Engineer: The binder covers a patch of the target made of an exposed strand and the helices and loops around it. The target is a gammaproteobacterial bifunctional UDP-glucuronic acid decarboxylase/UDP-4-amino-4-deoxy-L-arabinose formyltransferase.

Its sequence is: MMKAIVFAYHDIGCAGLKALTEAGYDIQAVFTHTDDPGENNFFSSVARIGAELNLPVYAPEDVNHPLWVERLRELQPDIIFSFYYRNLLSDEILSLAPQGGFNLHGSLLPRYRGRAPINWALVNGERETGATLHKMVKRADAGDIVAQHAVAISADDTALTLHRKVCEAAQVVLREALPKLKTVRRPSARKTKPRPVTLAAVRRQTARSTGIKAPPRSTIWCAR

The starting 94-residue minibinder, our first parent sequence, is: GRLESSHRIMEDGAIFYLLRLEIELDGREFKITSIMKVDPDESPAEQARRAEHLEGLAEALERAAEEYAGRPDLQRQLRELAREIREAIEELRR

This is the structural model for those sequences.
Amino acid sequence: MMKAIVFAYHDIGCAGLKALTEAGYDIQAVFTHTDDPGENNFFSSVARIGAELNLPVYAPEDVNHPLWVERLRELQPDIIFSFYYRNLLSDEILSLAPQGGFNLHGSLLPRYRGRAPINWALVNGERETGATLHKMVKRADAGDIVAQHAVAISADDTALTLHRKVCEAAQVVLREALPKLKTVRRPSARKTKPRPVTLAAVRRQTARSTGIKAPPRSTIWCAR
Amino acid sequence: GRLESSHRIMEDGAIFYLLRLEIELDGREFKITSIMKVDPDESPAEQARRAEHLEGLAEALERAAEEYAGRPDLQRQLRELAREIREAIEELRR
Repeated sequence: MMKAIVFAYHDIGCAGLKALTEAGYDIQAVFTHTDDPGENNFFSSVARIGAELNLPVYAPEDVNHPLWVERLRELQPDIIFSFYYRNLLSDEILSLAPQGGFNLHGSLLPRYRGRAPINWALVNGERETGATLHKMVKRADAGDIVAQHAVAISADDTALTLHRKVCEAAQVVLREALPKLKTVRRPSARKTKPRPVTLAAVRRQTARSTGIKAPPRSTIWCAR
Repeated sequence: GRLESSHRIMEDGAIFYLLRLEIELDGREFKITSIMKVDPDESPAEQARRAEHLEGLAEALERAAEEYAGRPDLQRQLRELAREIREAIEELRR
């Protein structure tokens, strides 16, 4: 059984954790964040789901602390997943898993690397975005793409509605990729092309017709 | 080092146990919240898995203590935290 360590947060993190369970991964531990000081939340939705599955759930302040690196080594993960986890994982942590680490990102990589890709897609008037599962390398959001799925951005979309579409896309991506990753020890398939997207024409039309400069960013959609 | 624990009863009746642990090592704080479900109707397998996970944390702290030869104050703190975790395991069996 493929041993996984999962670093996850928010509703995409919840969907990812459920998808791993459904795909039959042996989840060794769940790392997340406590929701914080201004809220009466002791733990995130990821923490609750992990605990309900009787999995070890941890919310470290510093995930890269040497003590955690040693604990993770003892768990002997085959593979590491990051689903909207808020902190960068060190190269030392990623090296613990022979299959490497895989990150879920809320854009059609390589477009919109970095934080807040949904907000930037809206600001720039894009007519499509999506979710990408990719291998983690030293450069953030730069590793080989395992799978992608596009969603259309309609004129009425907000950061919230688009986030929901991206979450749905993430579930499609994971349903496709997770069975394949579970069976591949040394996957040359890291260069497997993403599934085709049919929304390129919509994107071109939207970007040209809006002409919008970057207004002030909003990151609030991630907290909702 | 410090260890604190509490129970949290959710609106739907689910019960969670939170274990917070904090220790400073080499000027860098190791601080964590561990979160577990504890239900009156839980199976022996669920109880055993929870105990195994907490025991793993206690063992990690003891191994860390061995890395601090020459710092008996840190070794004692780490071993005390491991002991407190094991006490929490026993309390959760009740």

How do they meet?

Analyst: The binder's third strand pairs with the target's backbone at Val57, Ala59 and Glu61. All structures and outcomes here are computed predictions about the interface, not measurements.

Engineer: The first trial makes the binder mutations R8V and S34H. Arg8 rests on target Phe42, and Ser34 on target Tyr58. What happens?

Analyst: Predicted affinity holds steady, so the parent sequence stays. The binder shifts, but both replacements keep those partners.

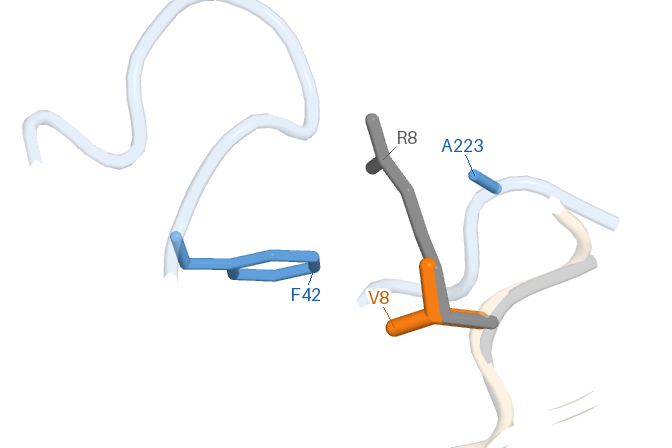
R8V near target Phe42 and Ala223, with the binders overlaid, the old side chain gray, the new one orange and target residues blue. The close-ups each come from a single predicted structure, whose polar contacts are dashed; the text goes by what most predictions agree on, which may be fewer bonds.

Engineer: What about I32H with K37F? Ile32 touches target Tyr58, Pro60 and Trp68, and Lys37 touches target Ala51 and Glu52.

Analyst: Predicted affinity falls sharply. The binder moves, His32 misses target Pro60, and binder Arg28 and Arg49 lose target Pro66 and Asn54, respectively. This trial cannot separate the mutations.

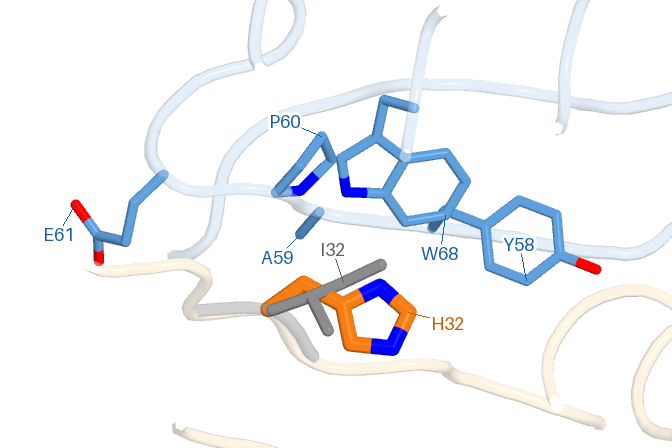
I32H, overlaid, near target Tyr58, Pro60 and Trp68.

Engineer: And L18M with R28Y? Leu18 meets target Phe42 and Phe43. Arg28 forms a salt bridge with target Asp62 and lies against His65 and Pro66.

Analyst: The pair is predicted to be very harmful. Met18 keeps only target Phe42, and Tyr28 finds no stable partner. Losing the charge pair may contribute.

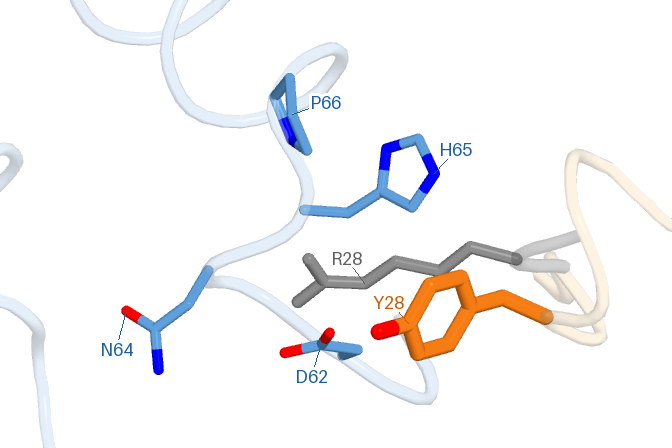
R28Y near target Asp62, His65 and Pro66.

Engineer: How do E29L, F30R and A60S fare? Phe30 nestles against target His65, Leu67 and Trp68, while Glu29 and Ala60 only graze the target.

Analyst: Predicted affinity falls steeply, and the binder cannot be placed reliably. A charge against that largely hydrophobic patch is a plausible cause, though it is not isolated.

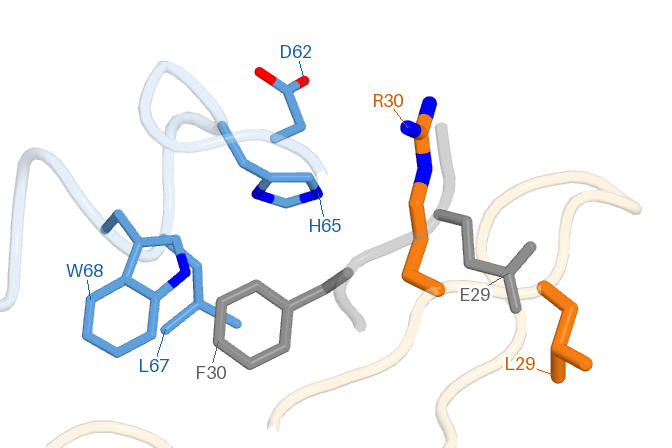
F30R and E29L on the earlier pose, near target His65, Leu67 and Trp68.

Engineer: Take R28D, K37E and H53W. Arg28 pairs with target Asp62, Lys37 adjoins target Glu52, and His53 touches target Leu55 and Pro56.

Analyst: These are predicted to be very harmful, with no dependable binding arrangement. The new acids may repel the target's, and tryptophan may be too bulky.

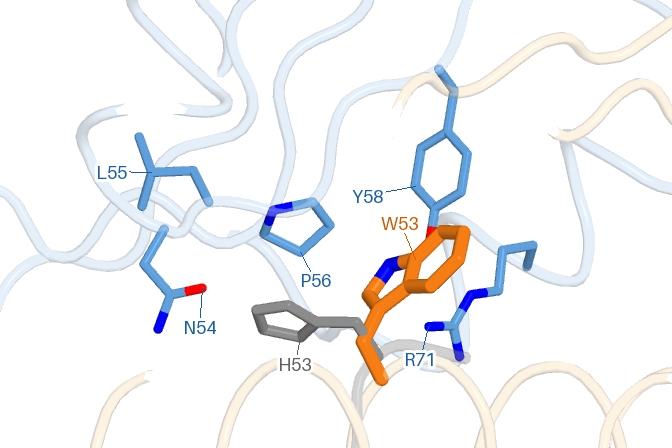
H53W on the earlier pose, near target Leu55, Pro56 and Tyr58.

Engineer: What of R8E and H53D, where Arg8 meets target Phe42 and His53 meets target Leu55 and Pro56?

Analyst: They are predicted to be harmless, without improving on the parent sequence. Glu8 disengages, while Asp53 keeps target Pro56 in a shifted pose. Neither original side chain seems essential.

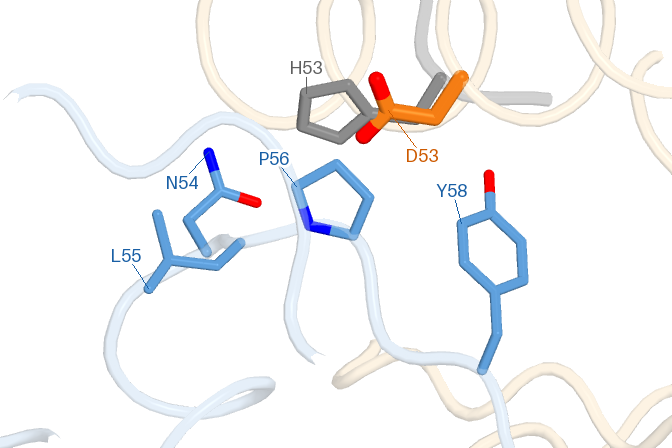
H53D near target Leu55 and Pro56.

Engineer: And I32H alone, replacing the isoleucine against target Tyr58, Pro60 and Trp68?

Analyst: Predicted affinity rises, and this becomes the parent sequence. His32 keeps the same neighbors, so the contacts do not explain the gain. The earlier loss with K37F now points to that mutation or to the combination.

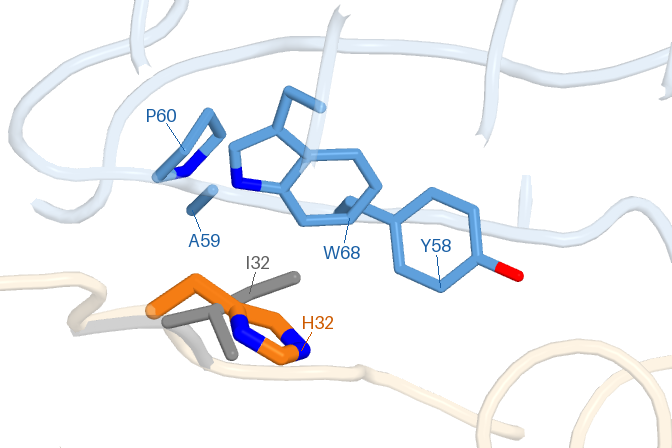
I32H near target Tyr58, Pro60 and Trp68.

Engineer: In this parent sequence, His53 touches target Pro56. What does H53N do?

Analyst: Predicted affinity is essentially unchanged, and His53 stays. Asn53 also reaches the proline, suggesting that this contact needs no ring on the binder's side.

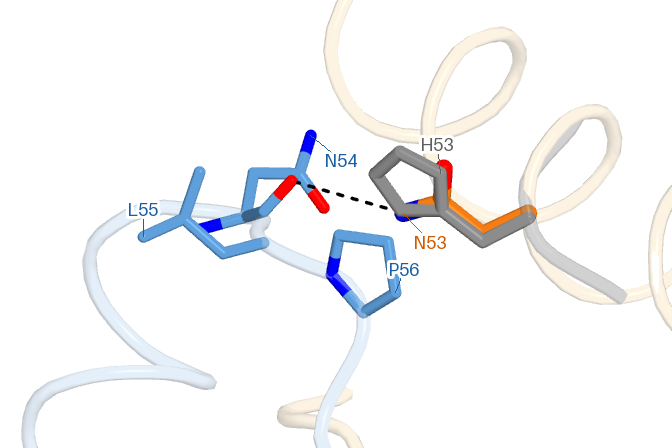
H53N, overlaid, near target Asn54, Leu55 and Pro56.

Engineer: How about R8E alone? Arg8 now touches target Phe42 and hydrogen-bonds to the backbone of target Asn40.

Analyst: It is predicted to be harmless, though it is not kept. The binder shifts and Glu8 holds neither partner, so these contacts look dispensable.

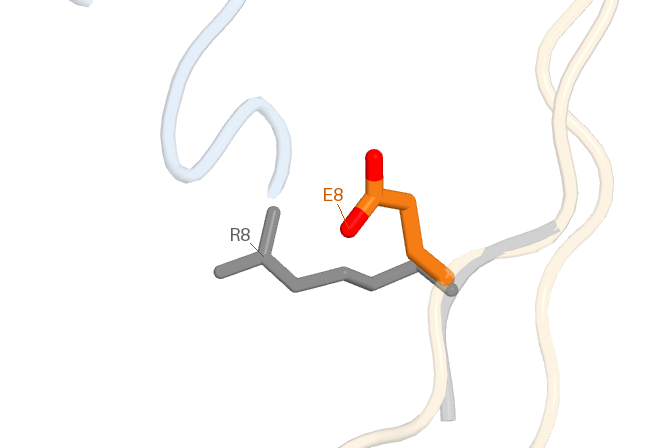
R8E, overlaid, with no target residue close enough to draw.

Engineer: Consider K37Y, H53N and E67R. Lys37 lies against target Ala51 and Glu52, His53 against target Pro56, and Glu67 has no regular partner.

Analyst: Predicted affinity falls. Tyr37 and Asn53 keep those neighbors, Arg67 brushes target Leu67 and Glu70, and binder Ser34 loses target Tyr58. Since H53N alone is neutral, the other mutations or their combination are likelier causes.

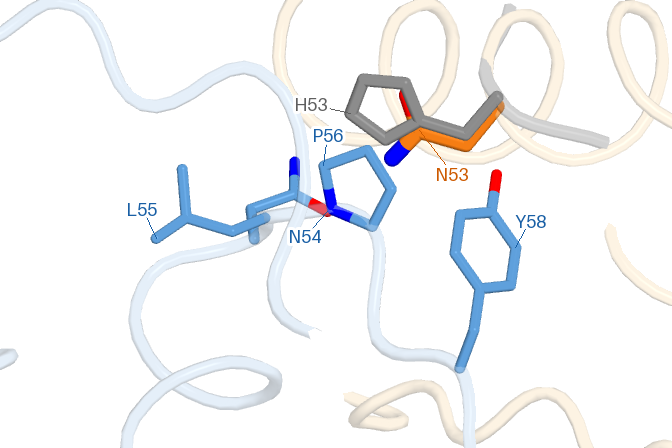
H53N near target Pro56 and Tyr58.

Engineer: What if T33I accompanies K37Y? Thr33 pairs backbone to backbone with target Ala59, and Lys37 meets target Ala51 and Glu52.

Analyst: Together they are predicted to be very harmful. Those contacts survive, although binder Arg49 leaves target Asn54. That hardly explains so large a loss.

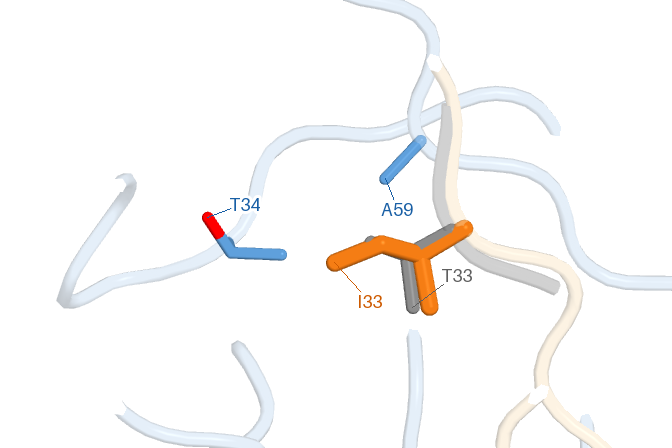
T33I near target Thr34 and Ala59.

Engineer: And R28S? Arg28 has its salt bridge to target Asp62, hydrogen bonds with target Asn64 and His65, and contact with target Pro66.

Analyst: Predicted affinity falls. Ser28 offers just a hydrogen bond to target His65, and the shifted binder's His32 loses target Pro60. Serine probably lacks the reach and charge to hold this target loop.

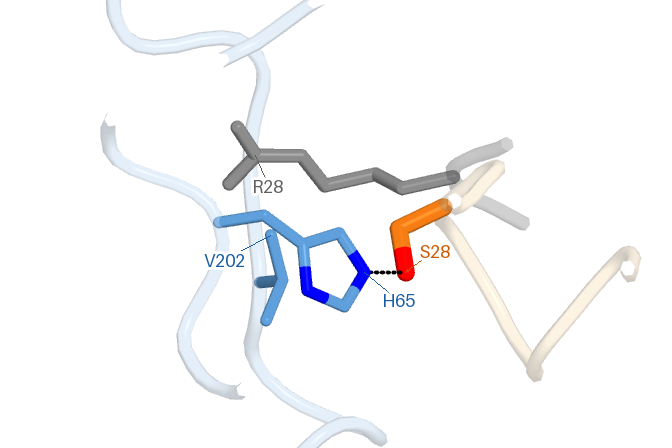
R28S, overlaid, near target His65 and Val202.

Engineer: What about D12S, E29D and L61I? Asp12 forms a salt bridge with target Arg48. Glu29 skims target Asp62 and His65, and Leu61 skims target Leu67.

Analyst: There is a large fall in predicted affinity. The pose changes, Ser12 and Ile61 lack lasting contacts, and Asp29 grazes only target His65. The broken salt bridge is one possible cause.

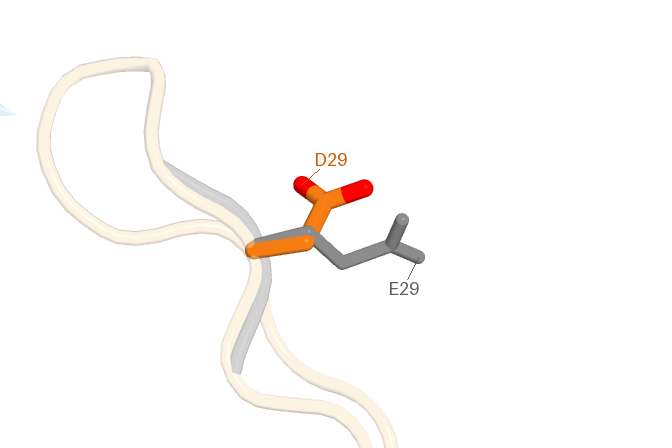
E29D, overlaid, with no target residue within drawing distance.

Engineer: Suppose T33I comes with E67R. Thr33 has its backbone bond to target Ala59, and Glu67 has no steady partner.

Analyst: The pair is predicted to be helpful, and both join the parent sequence. Ile33 keeps the backbone bond, and Arg67 just reaches target Glu70. Isoleucine suits a strand and arginine suits an acidic neighbor, but either might be responsible. Each also appears in a losing trial with K37Y.

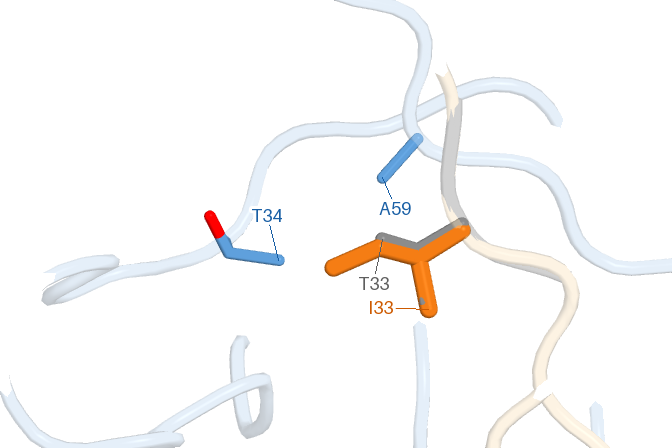
T33I beside target Thr34 and Ala59.

Engineer: How do H32S and G56A fare? His32 touches target Tyr58, Pro60 and Trp68, while Gly56 lightly meets target Arg71.

Analyst: Predicted affinity stays level, and neither is kept. Ser32 retains target Pro60 and Trp68, and Ala56 still brushes target Arg71. A ring at binder position 32 therefore seems optional here.

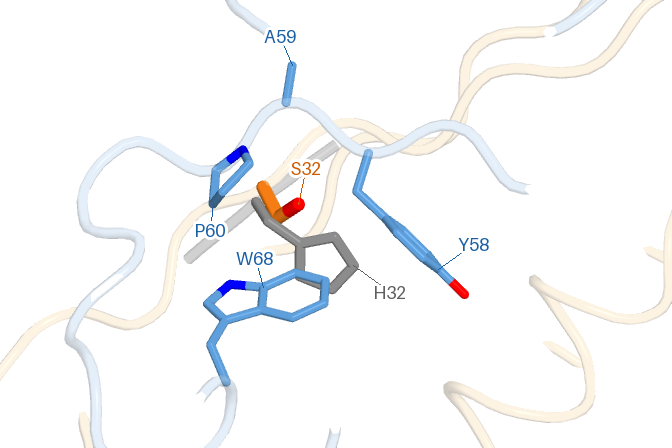
H32S near target Tyr58, Pro60 and Trp68.

Engineer: What about S34V, K37Y and E87A? Ser34 rests on target Tyr58, Lys37 on target Ala51 and Glu52, and Glu87 has no stable target contact.

Analyst: Predicted affinity rises, and all three enter the parent sequence. Val34 and Tyr37 keep those partners, and Ala87 has none. The binder shifts: its Phe30 meets target Glu61 and Asp62, its Lys31 gains a hydrogen bond with target Glu61, and its Arg28 loses the salt bridge. Valine may suit the strand and the target's tyrosine ring better than serine, but no mutation is isolated.

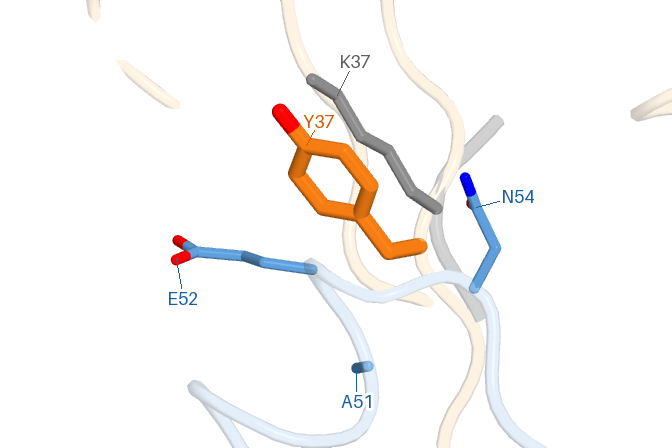
K37Y, overlaid, near target Ala51, Glu52 and Asn54.

Engineer: And F16D? Phe16 lies against target Phe43, Ala51 and Glu52.

Analyst: It is predicted to be very harmful. The binder moves, and Asp16 retains only target Phe43. The likely cost is trading a broad hydrophobic ring for a short acid near target Glu52.

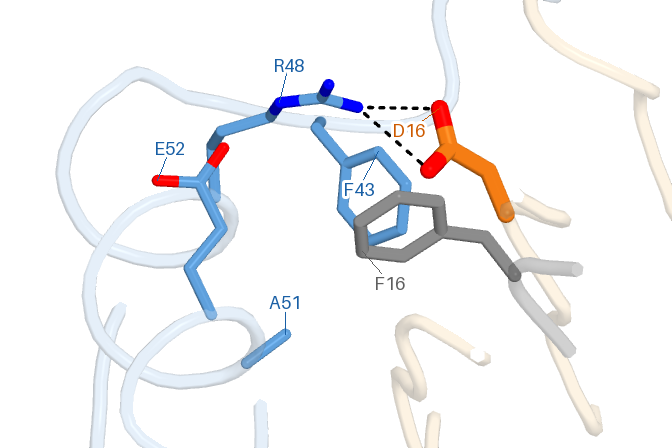
F16D near target Phe43, Arg48, Ala51 and Glu52.

Engineer: Which design is best overall?

Analyst: The one carrying I32H, T33I, S34V, K37Y, E67R and E87A. Its predicted affinity is far above the start's, and its interface is modelled with confidence.

Its sequence is: GRLESSHRIMEDGAIFYLLRLEIELDGREFKHIVIMYVDPDESPAEQARRAEHLEGLAEALERAAERYAGRPDLQRQLRELAREIRAAIEELRR

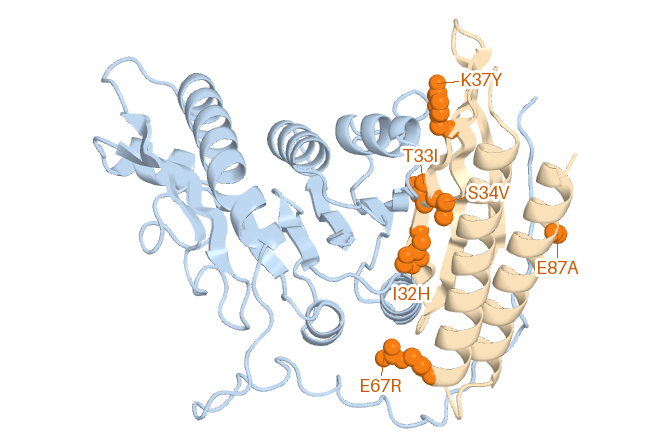
The final complex, with the target pale blue, the binder pale orange and side chains that differ from the start as orange spheres.

Engineer: So what does this target want from a binder?

Analyst: The predictions favor a strand whose positions 31, 33 and 35 pair with the backbone of target Glu61, Ala59 and Val57. At binder position 32 they prefer histidine to isoleucine. In the best design it hydrogen-bonds to target Trp68, though serine also seems tolerated. Binder position 16 favors a hydrophobic ring over an acid against target Phe43 and Ala51.

Binder Ile33, Val34 and Arg67 are supported only in combinations, with Arg67 ending up in salt bridges to target Glu70 and Glu92. Binder positions 8 and 53 accept some variety, while an aromatic at 37 accompanies a gain only alongside S34V and E87A in an already improved parent sequence.

The predictions argue against shortening binder Arg28 to serine while it pairs with target Asp62. Less directly, they discourage removing binder Asp12, replacing binder Phe30 with a charge, or placing acids beside target Glu52 and Asp62.